# Minibinder substitutions against an EVE domain-containing protein

Target sequence: MKYWLMKSEPDVFSLDQLKKDKTTWWTGVRNYQARNFMMKDMQVGDEVLFYHSNATPPGVAGIARISKVAEPDKEQFDKKSEYFDPKATKEKPIWFCVQVEYVAHFKNYISLPELRDNAKLADMLVLQKGSRLSIQPVEKKHFDILTKLGGA

Starting binder, 91 residues: MKIRIWYKNKLYKPWSKEKIELTEEEVKELEKELSKELGKPVKVVFENGKLIVEIDSDDPDINYEVEDALYKVADDIGVELYVYLTDIEEV

Predicted structure:
């Protein structure tokens, strides 16, 4: 089992919206590192820290889970989508997405400042200078710390 | 302007901490294909378990473009690669 942190802007798609919808396809990923994680490393049952980026404050809102492995992201074929890619074809898709399912809200939202203040979390990629990944691996020890702090 | 990008972390699989080794042939292939992808000459060095990329650019954000291209190229040629932390140096 692997652990992940996945970033979403709450004004675009929040954990509350995931709770309402139960599942979502994680579309619109357009960097190759994140694509490669979804295609090559994610498995059904992997657990996810749902991170609200571009929020006041940014932070971890709760837990989700990978419910279906990678499939082509259909928006790459839609000329009207902001995620359209004219280089992609149905025969050679470039971009992929996984399905994510709701697990739980944290009772205690863990803000980015609170993450930075915890020395036990210092090695997390989300805290490192230069890290820009919207999909990141998380060590089990850090996942366990965050689930305890969040009260889930 | 000549920029050196180096990844601070050694190449390790994130979950198992298994070291990722690159052969001289894999480094040369990465260099060739990365240069093609970016449309300009790129030098790639694998040294002391770390990956270093040198490129001529005046773009202050060139490290992000190189990093994204590197993951595309690595996938295309079948080289396993995990890099997360970068430093940039003007040379």
């Amino acid at each position: 089992m692997k652990y992940w942190l996945m970033k979403s802007e709450p004004d675009v798609f929040s954990l509350d919206q995931l709770k309402k919808d139960k599942t979502t396809w994680w579309t619109g990923v357009r960097n190759y590192q994140a694509r490669n994680f979804m295609m090559k490393d994610m498995q059904v049952g992997d657990e996810v820290l749902f991170y609200h980026s571009n929020a006041t404050p940014p932070g971890v809102a709760g837990i989700a889970r990978i419910s279906k492995v990678a499939e082509p992201d259909k928006e790459q074929f839609d000329k009207k989508s902001e995620y359209f890619d004219p280089k992609a074809t149905k025969e050679k898709p470039i971009w992929f997405c996984v399905q994510v399912e709701y697990v739980a809200h944290f009772k205690n939202y863990i803000s980015l400042p609170e993450l930075r203040d915890n020395a036990k979390l210092a090695d997390m990629l989300v805290l490192q200078k230069g890290s820009r990944l919207s999909i990141q691996p998380v060590e089990k020890k850090h996942f366990d710390i965050l689930t305890k702090l969040g009260g889930a | 302007m000549k920029i050196r990008i180096w990844y601070k972390n050694k190449l390790y699989k994130p979950w198992s901490k298994e070291k990722i080794e690159l052969t001289e042939e894999e480094v040369k292939e990465l260099e060739k294909e990365l240069s093609k992808e970016l449309g300009k000459p790129v030098k790639v060095v694998f040294e002391n378990g770390k990956l270093i990329v040198e490129i001529d650019s005046d773009d202050p954000d060139i490290n992000y473009e190189v990093e994204d291209a590197l993951y595309k190229v690595a996938d295309d040629i079948g080289v396993e690669l995990y890099v997360y932390l970068t430093d940039i140096e003007e040379v």

The site on this EVE domain-containing protein had a largely polar stretch, running from Arg30 into a helix bearing Tyr32, Gln33, Arg35, Asn36 and Lys40. Nearby lay a hydrophobic surface formed by Trp4, Phe37, Leu125, Leu133 and Pro137, and a loop spanning Gln128 to Arg132. The binder met the polar stretch mainly with helix 2, and the hydrophobic surface with loops carrying Trp15 and residues 82 to 85.

All structures here were predicted, and each outcome came from comparing modelled interfaces, with nothing measured. Each variant was made by substituting binder residues in the reference, the best design up to that point.

## 1. Tyr64→Leu + Tyr71→Leu + Leu85→Gln

With Leu at 64 and 71 and Gln at 85, the modelled interface deteriorated. Leu64 still lay against target Arg132, and Leu71 against target Tyr32 and Gln33, but the hydrogen bonds from position 71 to Gln33 and Asn36 disappeared. Gln85 only grazed target Gln128 and Lys129. Any of these substitutions could have contributed.

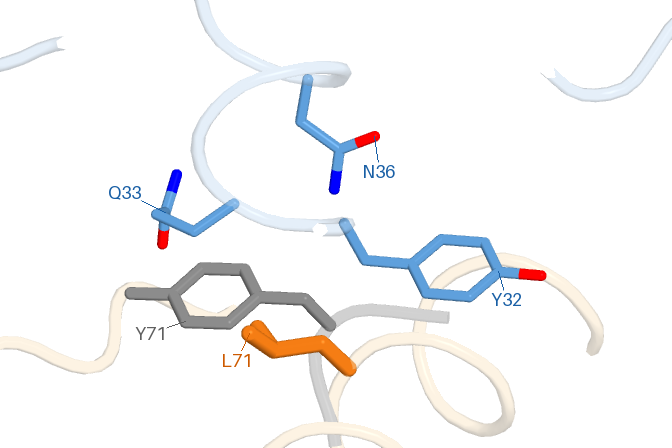
Tyr71→Leu beside target Tyr32, Gln33 and Asn36, with the old side chain gray, the new one orange and target residues blue. Dashes in these pictures mark polar contacts in a single prediction; the discussion ignores those that don't recur across predictions.

## 2. Trp15→Phe

Phe at loop position 15 gave a poorer predicted binder. Trp had covered target Lys2, Trp4, Phe37, Asp41 and Pro137, whereas Phe no longer reached Phe37 or Asp41. The larger indole ring was probably needed to span this surface.

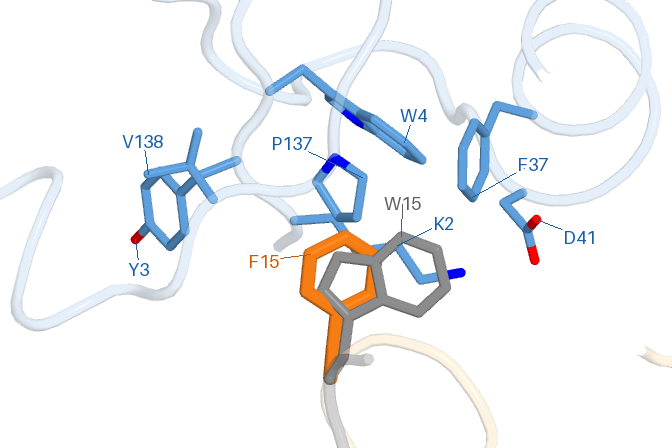
Trp15→Phe with target Lys2, Trp4, Phe37, Asp41 and Pro137.

## 3. Trp15→Leu + Asp68→Gln + Tyr82→Val

Combining Leu15, Gln68 and Val82 left the variant far behind in the prediction. It could not be placed reliably on the target, so its contacts were unknown. Plausibly, shrinking both aromatics beside target Phe37 and Asp41 removed too much packing, while the longer Gln disturbed the fit at target Asn31 and Tyr32.

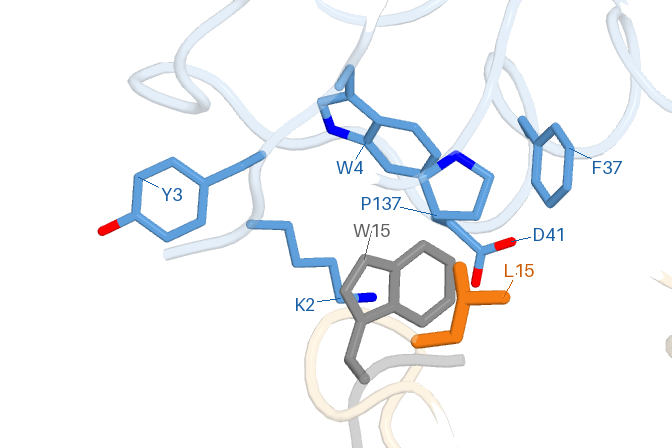
Trp15→Leu with target Lys2, Trp4, Phe37, Asp41 and Pro137.

## 4. Pro14→Ala + Lys17→Tyr + Asp68→Tyr

The variant carrying Ala14, Tyr17 and Tyr68 came out behind in the prediction. Ala14 gave up the proline's contact with target Pro137, and uncharged Tyr17 could not maintain the salt bridge to target Glu139. Tyr68 rested on target Tyr32 without hydrogen bonding to its backbone. Binder Tyr71 also lost contact with Tyr32, suggesting that the new ring crowded it.

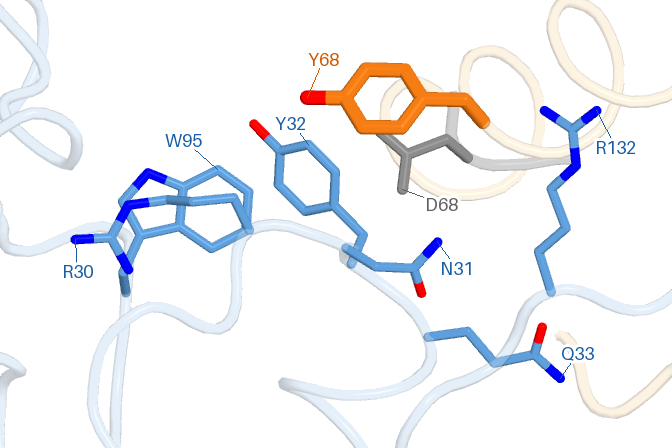
Asp68→Tyr among target Arg30, Asn31, Tyr32 and Gln33.

## 5. Lys17→Glu + Tyr64→Leu + Tyr71→Phe

Introducing Glu17, Leu64 and Phe71 worsened the modelled interface. The charge reversal at 17 broke the salt bridge to target Glu139, and this time Leu64 made no lasting contact with target Arg132. Phe71 preserved the tyrosine's packing but, lacking a hydroxyl, lost its hydrogen bond to target Gln33. The cost could not be divided among them.

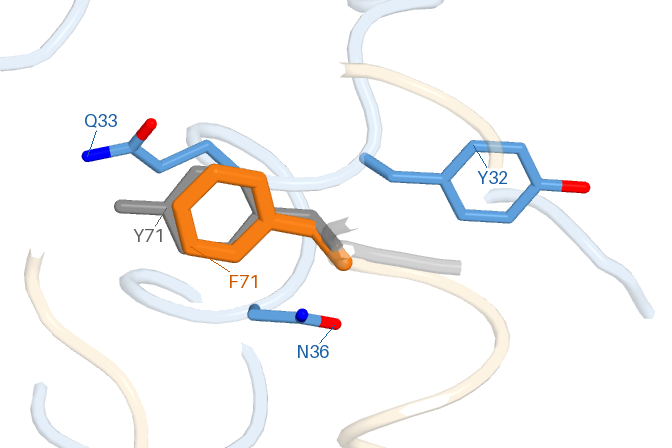
Tyr71→Phe next to target Tyr32, Gln33 and Asn36.

## 6. Leu85→Ser

Ser at loop position 85 produced a poorer predicted binder. Leu had leaned on target Gln128, while Ser merely brushed Lys129. A small polar side chain probably offered too little surface to this target loop.

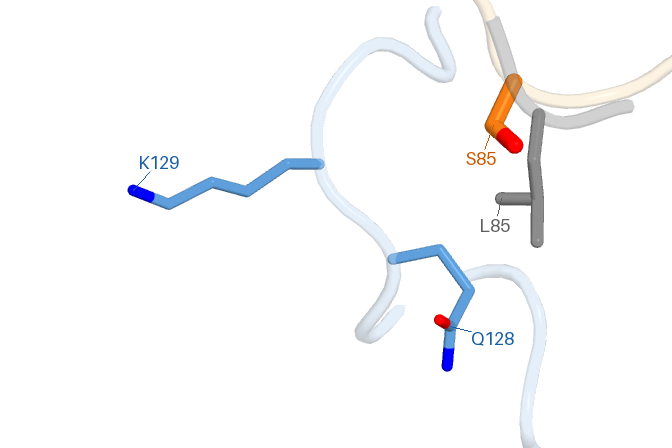
Leu85→Ser facing target Gln128 and Lys129.

## 7. Lys17→Pro + Tyr82→Trp + Leu85→Ile

With Pro17, Trp82 and Ile85 together, the design fell behind in the prediction. The salt bridge to target Glu139 vanished, Trp82 contacted target Pro137 in place of Phe37 and Asp41, and Ile85 only skimmed target Lys129. Binder Trp15, Val83 and Tyr84 also lost contacts, perhaps because the larger ring at 82 displaced its neighbours. A new salt bridge from binder Asp61 to target Arg132 did not compensate.

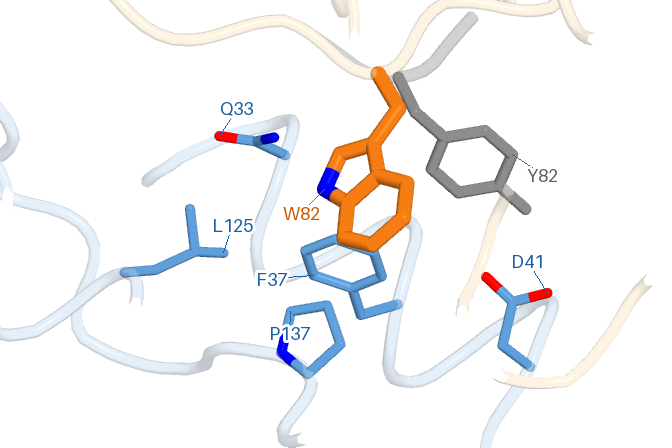
Tyr82→Trp near target Phe37, Asp41 and Pro137.

## 8. Asp68→Asn + Tyr71→Ile + Tyr84→Phe

With Asn68, Ile71 and Phe84, the modelled interface improved, and this variant became the reference. Asn68 kept the hydrogen bond to the backbone of target Tyr32, packed against that residue and hydrogen bonded to target Asn31. Ile71 retained contact with Tyr32 and Gln33 but gave up the tyrosine's hydrogen bonds. Binder Asp75 gained a hydrogen bond to target Asn36, while binder Tyr82 lost one to target Asp41.

Phe84 sat on target Phe37, Leu125, Leu133 and Pro137, just as Tyr had. Dropping a hydroxyl may have suited those nonpolar surroundings, but this variant could not single out the helpful substitution.

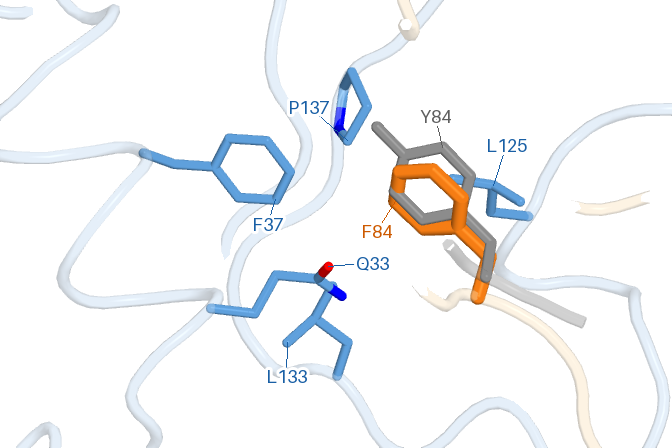
Tyr84→Phe among target Phe37, Leu125, Leu133 and Pro137.

## 9. Trp15→Asn

Asn at position 15 made the design a poorer predicted binder. The indole's broad packing gave way to glancing contacts around target Lys2 and Pro137, and the salt bridge from binder Lys17 to target Glu139 was lost. As with Phe, a smaller side chain seemed unable to cover this surface.

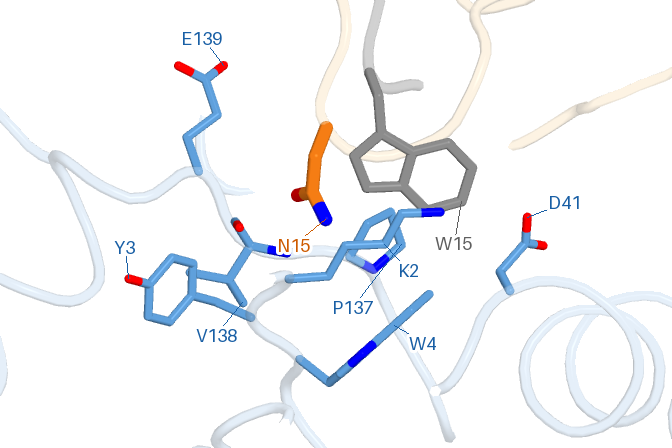
Trp15→Asn with target Lys2, Trp4, Asp41, Pro137 and Glu139.

## 10. Asp61→Asn

Asn at loop position 61 left the modelled interface essentially unchanged, and the reference was kept. Asp had been in only marginal contact with target Arg132, and Asn had no persistent partner. The charge apparently contributed little in this design.

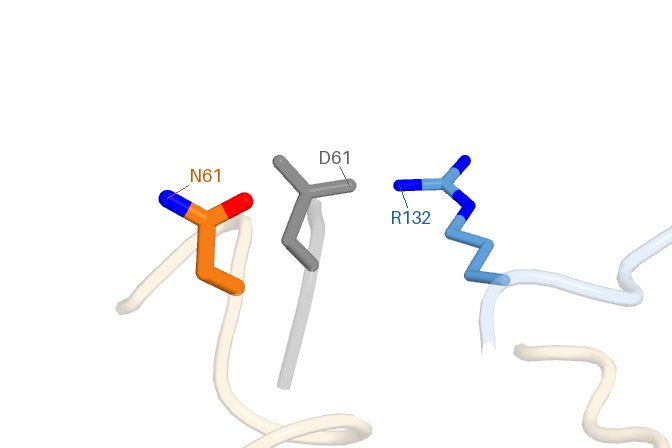
Asp61→Asn near target Arg132.

## 11. Asn68→Trp + Lys72→Val + Asp75→Trp

Placing Trp68, Val72 and Trp75 on helix 2 made the modelled interface deteriorate sharply, and no dependable binding arrangement emerged. In the reference, Asn68 had hydrogen bonded to target Asn31 and Tyr32, Lys72 had lain against Tyr32, and Asp75 had paired with target Arg35 and Lys40. Bulky, uncharged rings probably fitted this polar face badly, though no substitution was isolated.

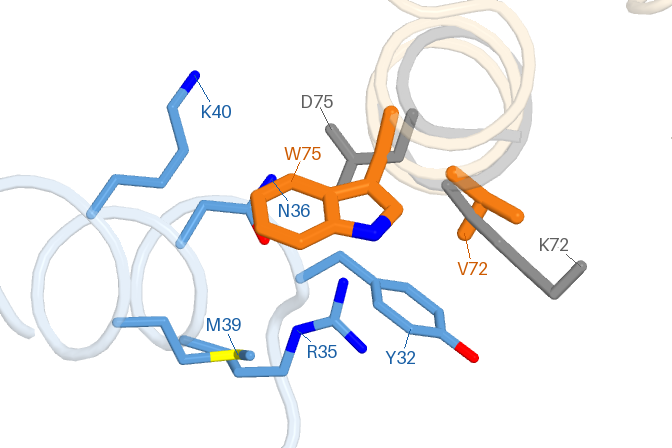
Asp75→Trp and Lys72→Val opposite target Tyr32, Arg35, Asn36 and Lys40.

## 12. Ile71→Leu + Lys72→Arg + Leu85→Arg

The set of Leu71, Arg72 and Arg85 came out behind in the prediction. Positions 71 and 72 kept their partners, and Arg85 exchanged packing on target Gln128 for a hydrogen bond to the backbone of Lys129. Binder Asn68 switched a hydrogen bond from target Asn31 to the Arg30 backbone. With gains offsetting losses, the contacts did not clearly explain the decline.

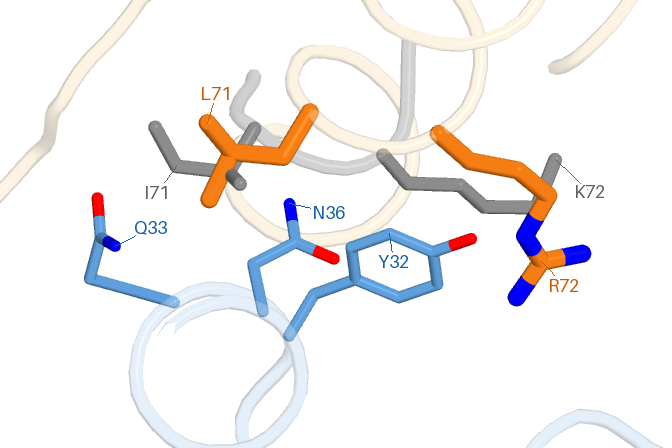
Ile71→Leu and Lys72→Arg beside target Tyr32, Gln33 and Asn36.

## 13. Tyr64→His + Ile71→Pro + Lys72→Gln

His64, Pro71 and Gln72 together yielded a poorer predicted binder. His64 replaced packing on target Arg132 with a hydrogen bond, Gln72 added one to target Tyr32, and Pro71 still contacted Tyr32 and Gln33. Binder Asp75, however, lost its hydrogen bond to target Asn36. Proline lacks the backbone NH that a helix relies on, so strain in helix 2 may have outweighed the gains.

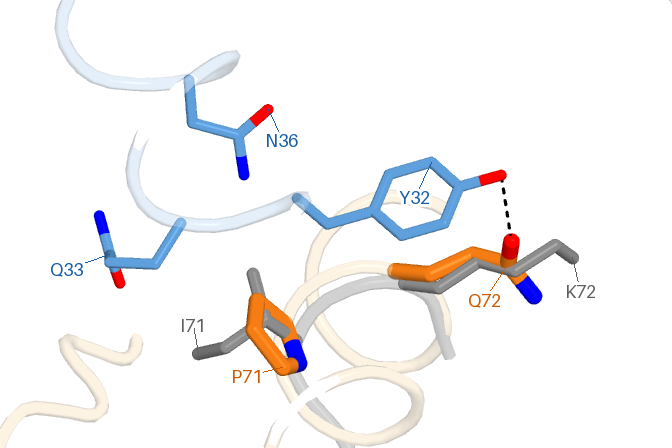
Ile71→Pro and Lys72→Gln beside target Tyr32, Gln33 and Asn36.

## 14. Asn68→Val

Val at position 68 was enough to put the design far behind in the prediction. The hydrogen bonds to target Asn31 and the Tyr32 backbone were gone, leaving only faint contact with Tyr32, and binder Asp75 lost its bond to target Asn36. A side chain unable to hydrogen bond probably left the target's polar groups unsatisfied, and valine's branching may also have suited the helix poorly.

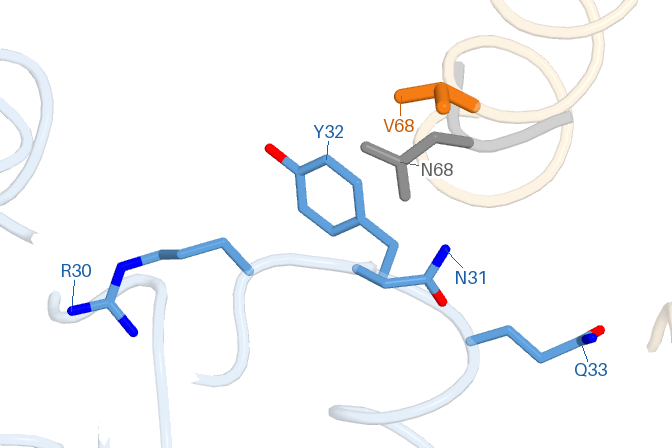
Asn68→Val among target Arg30, Asn31, Tyr32 and Gln33.

## 15. Ile71→Thr + Val83→Asp + Phe84→Ser

With Thr71, Asp83 and Ser84, the modelled interface deteriorated greatly, and the binder shifted on the target. Thr71 stayed against target Tyr32 and Gln33, but Asp83 lost the backbone hydrogen bond to Gln33 and Ser84 left the hydrophobic surface altogether. Binder Trp15 and Tyr82 also came away from target Phe37. Making this loop polar was the likely cause, although the substitutions were not separated.

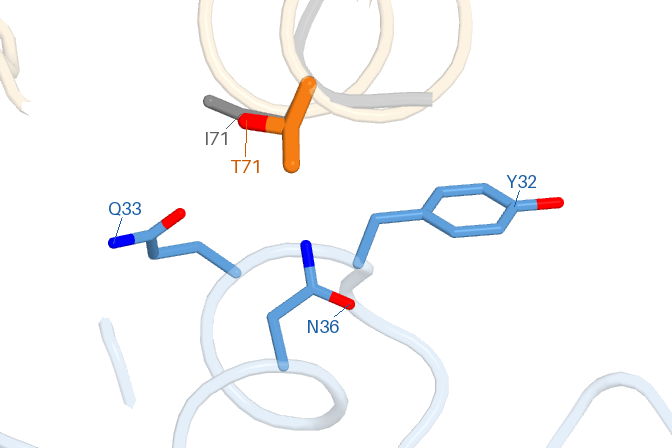
Ile71→Thr next to target Tyr32, Gln33 and Asn36.

## 16. Glu67→Ala + Asn68→His + Leu81→Met

Ala67, His68 and Met81 in combination gave a poorer predicted binder. Glu67, originally paired with target Arg132, only grazed Gln33 in this reference, so Ala removed little contact. Met81 was as peripheral as Leu. His68 kept the bond to the target Tyr32 backbone and traded the one to Asn31 for the Arg30 backbone. These modest changes offered no clear explanation.

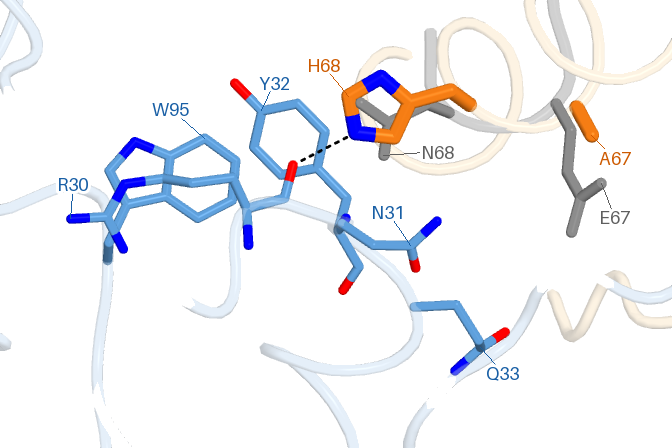
Asn68→His and Glu67→Ala near target Arg30, Asn31, Tyr32 and Gln33.

## 17. Asn68→Asp

Restoring Asp at 68 came out about level in the prediction, so the reference kept Asn. Asp lost the hydrogen bond to target Asn31 but retained the packing and backbone hydrogen bond at Tyr32. The Asn31 bond thus appeared dispensable, and the gain in variant 8 probably came from Ile71, Phe84 or both.

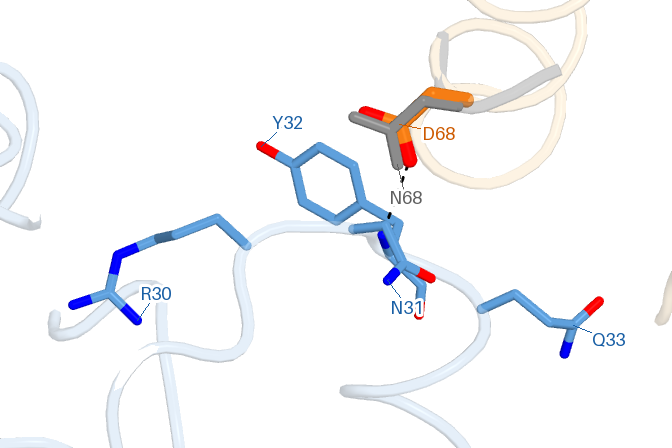
Asn68→Asp among target Arg30, Asn31, Tyr32 and Gln33.

## 18. Leu85→Ile

Ile at position 85 gave a better predicted binder and became the reference. It lay against target Gln128 as Leu had, so the contacts did not explain the gain, though its branching may have steadied the loop. Ile85 had also appeared in variant 7, where the accompanying substitutions or the earlier reference may have masked a benefit.

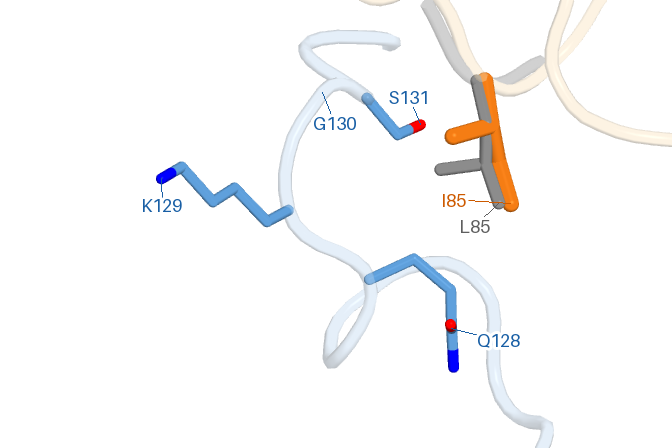
Leu85→Ile along the target loop from Gln128 to Ser131.

## The best design and what the target wants

Final binder: MKIRIWYKNKLYKPWSKEKIELTEEEVKELEKELSKELGKPVKVVFENGKLIVEIDSDDPDINYEVENALIKVADDIGVELYVFITDIEEV

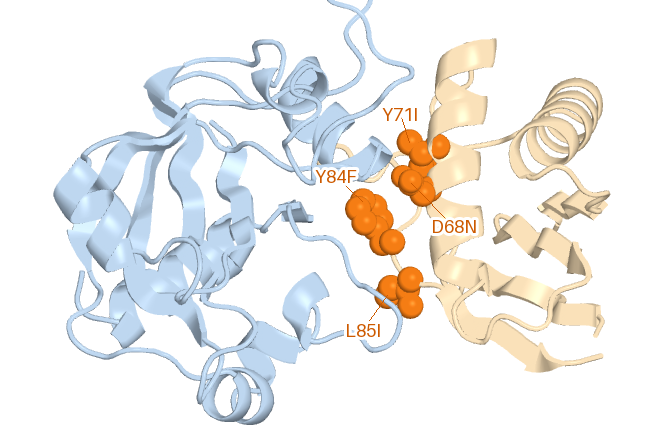
The whole final complex, with the target pale blue, the binder pale orange and side chains that differ from the start as orange spheres.

The best design carried Asp68→Asn + Tyr71→Ile + Tyr84→Phe + Leu85→Ile. It came out ahead of the start in the prediction, and its interface was modelled with confidence.

On the hydrophobic surface, the predictions favored Trp at binder position 15, spanning target Trp4, Phe37 and Pro137, where both Phe and Asn did worse. The best design also placed Tyr82 on Phe37 and Phe84 against Phe37, Leu125, Leu133 and Pro137, with the backbone of binder Val83 bonded to target Gln33. Beside target Gln128, position 85 did better with Ile than Leu, and worse with Ser.

On helix 2, the predictions favored a short hydrogen-bonding side chain at 68, Asn or Asp, directed at the backbone of target Tyr32. Ile71 and Lys72 packed against Tyr32, and Tyr64 against target Arg132. Asp75 complemented target Arg35 and Lys40, and Lys17 complemented target Glu139, though these five positions were only ever changed in combinations. Binder Asp61 formed a salt bridge with Arg132 in the final model, but neutralizing it earlier had made little difference.

The predictions argued most directly against Val at 68, a smaller residue at 15 and Ser at 85. Combined substitutions also cautioned against bulky rings at 68 and 75, proline within helix 2, polar replacements at 83 and 84, and removing the positive charge at 17.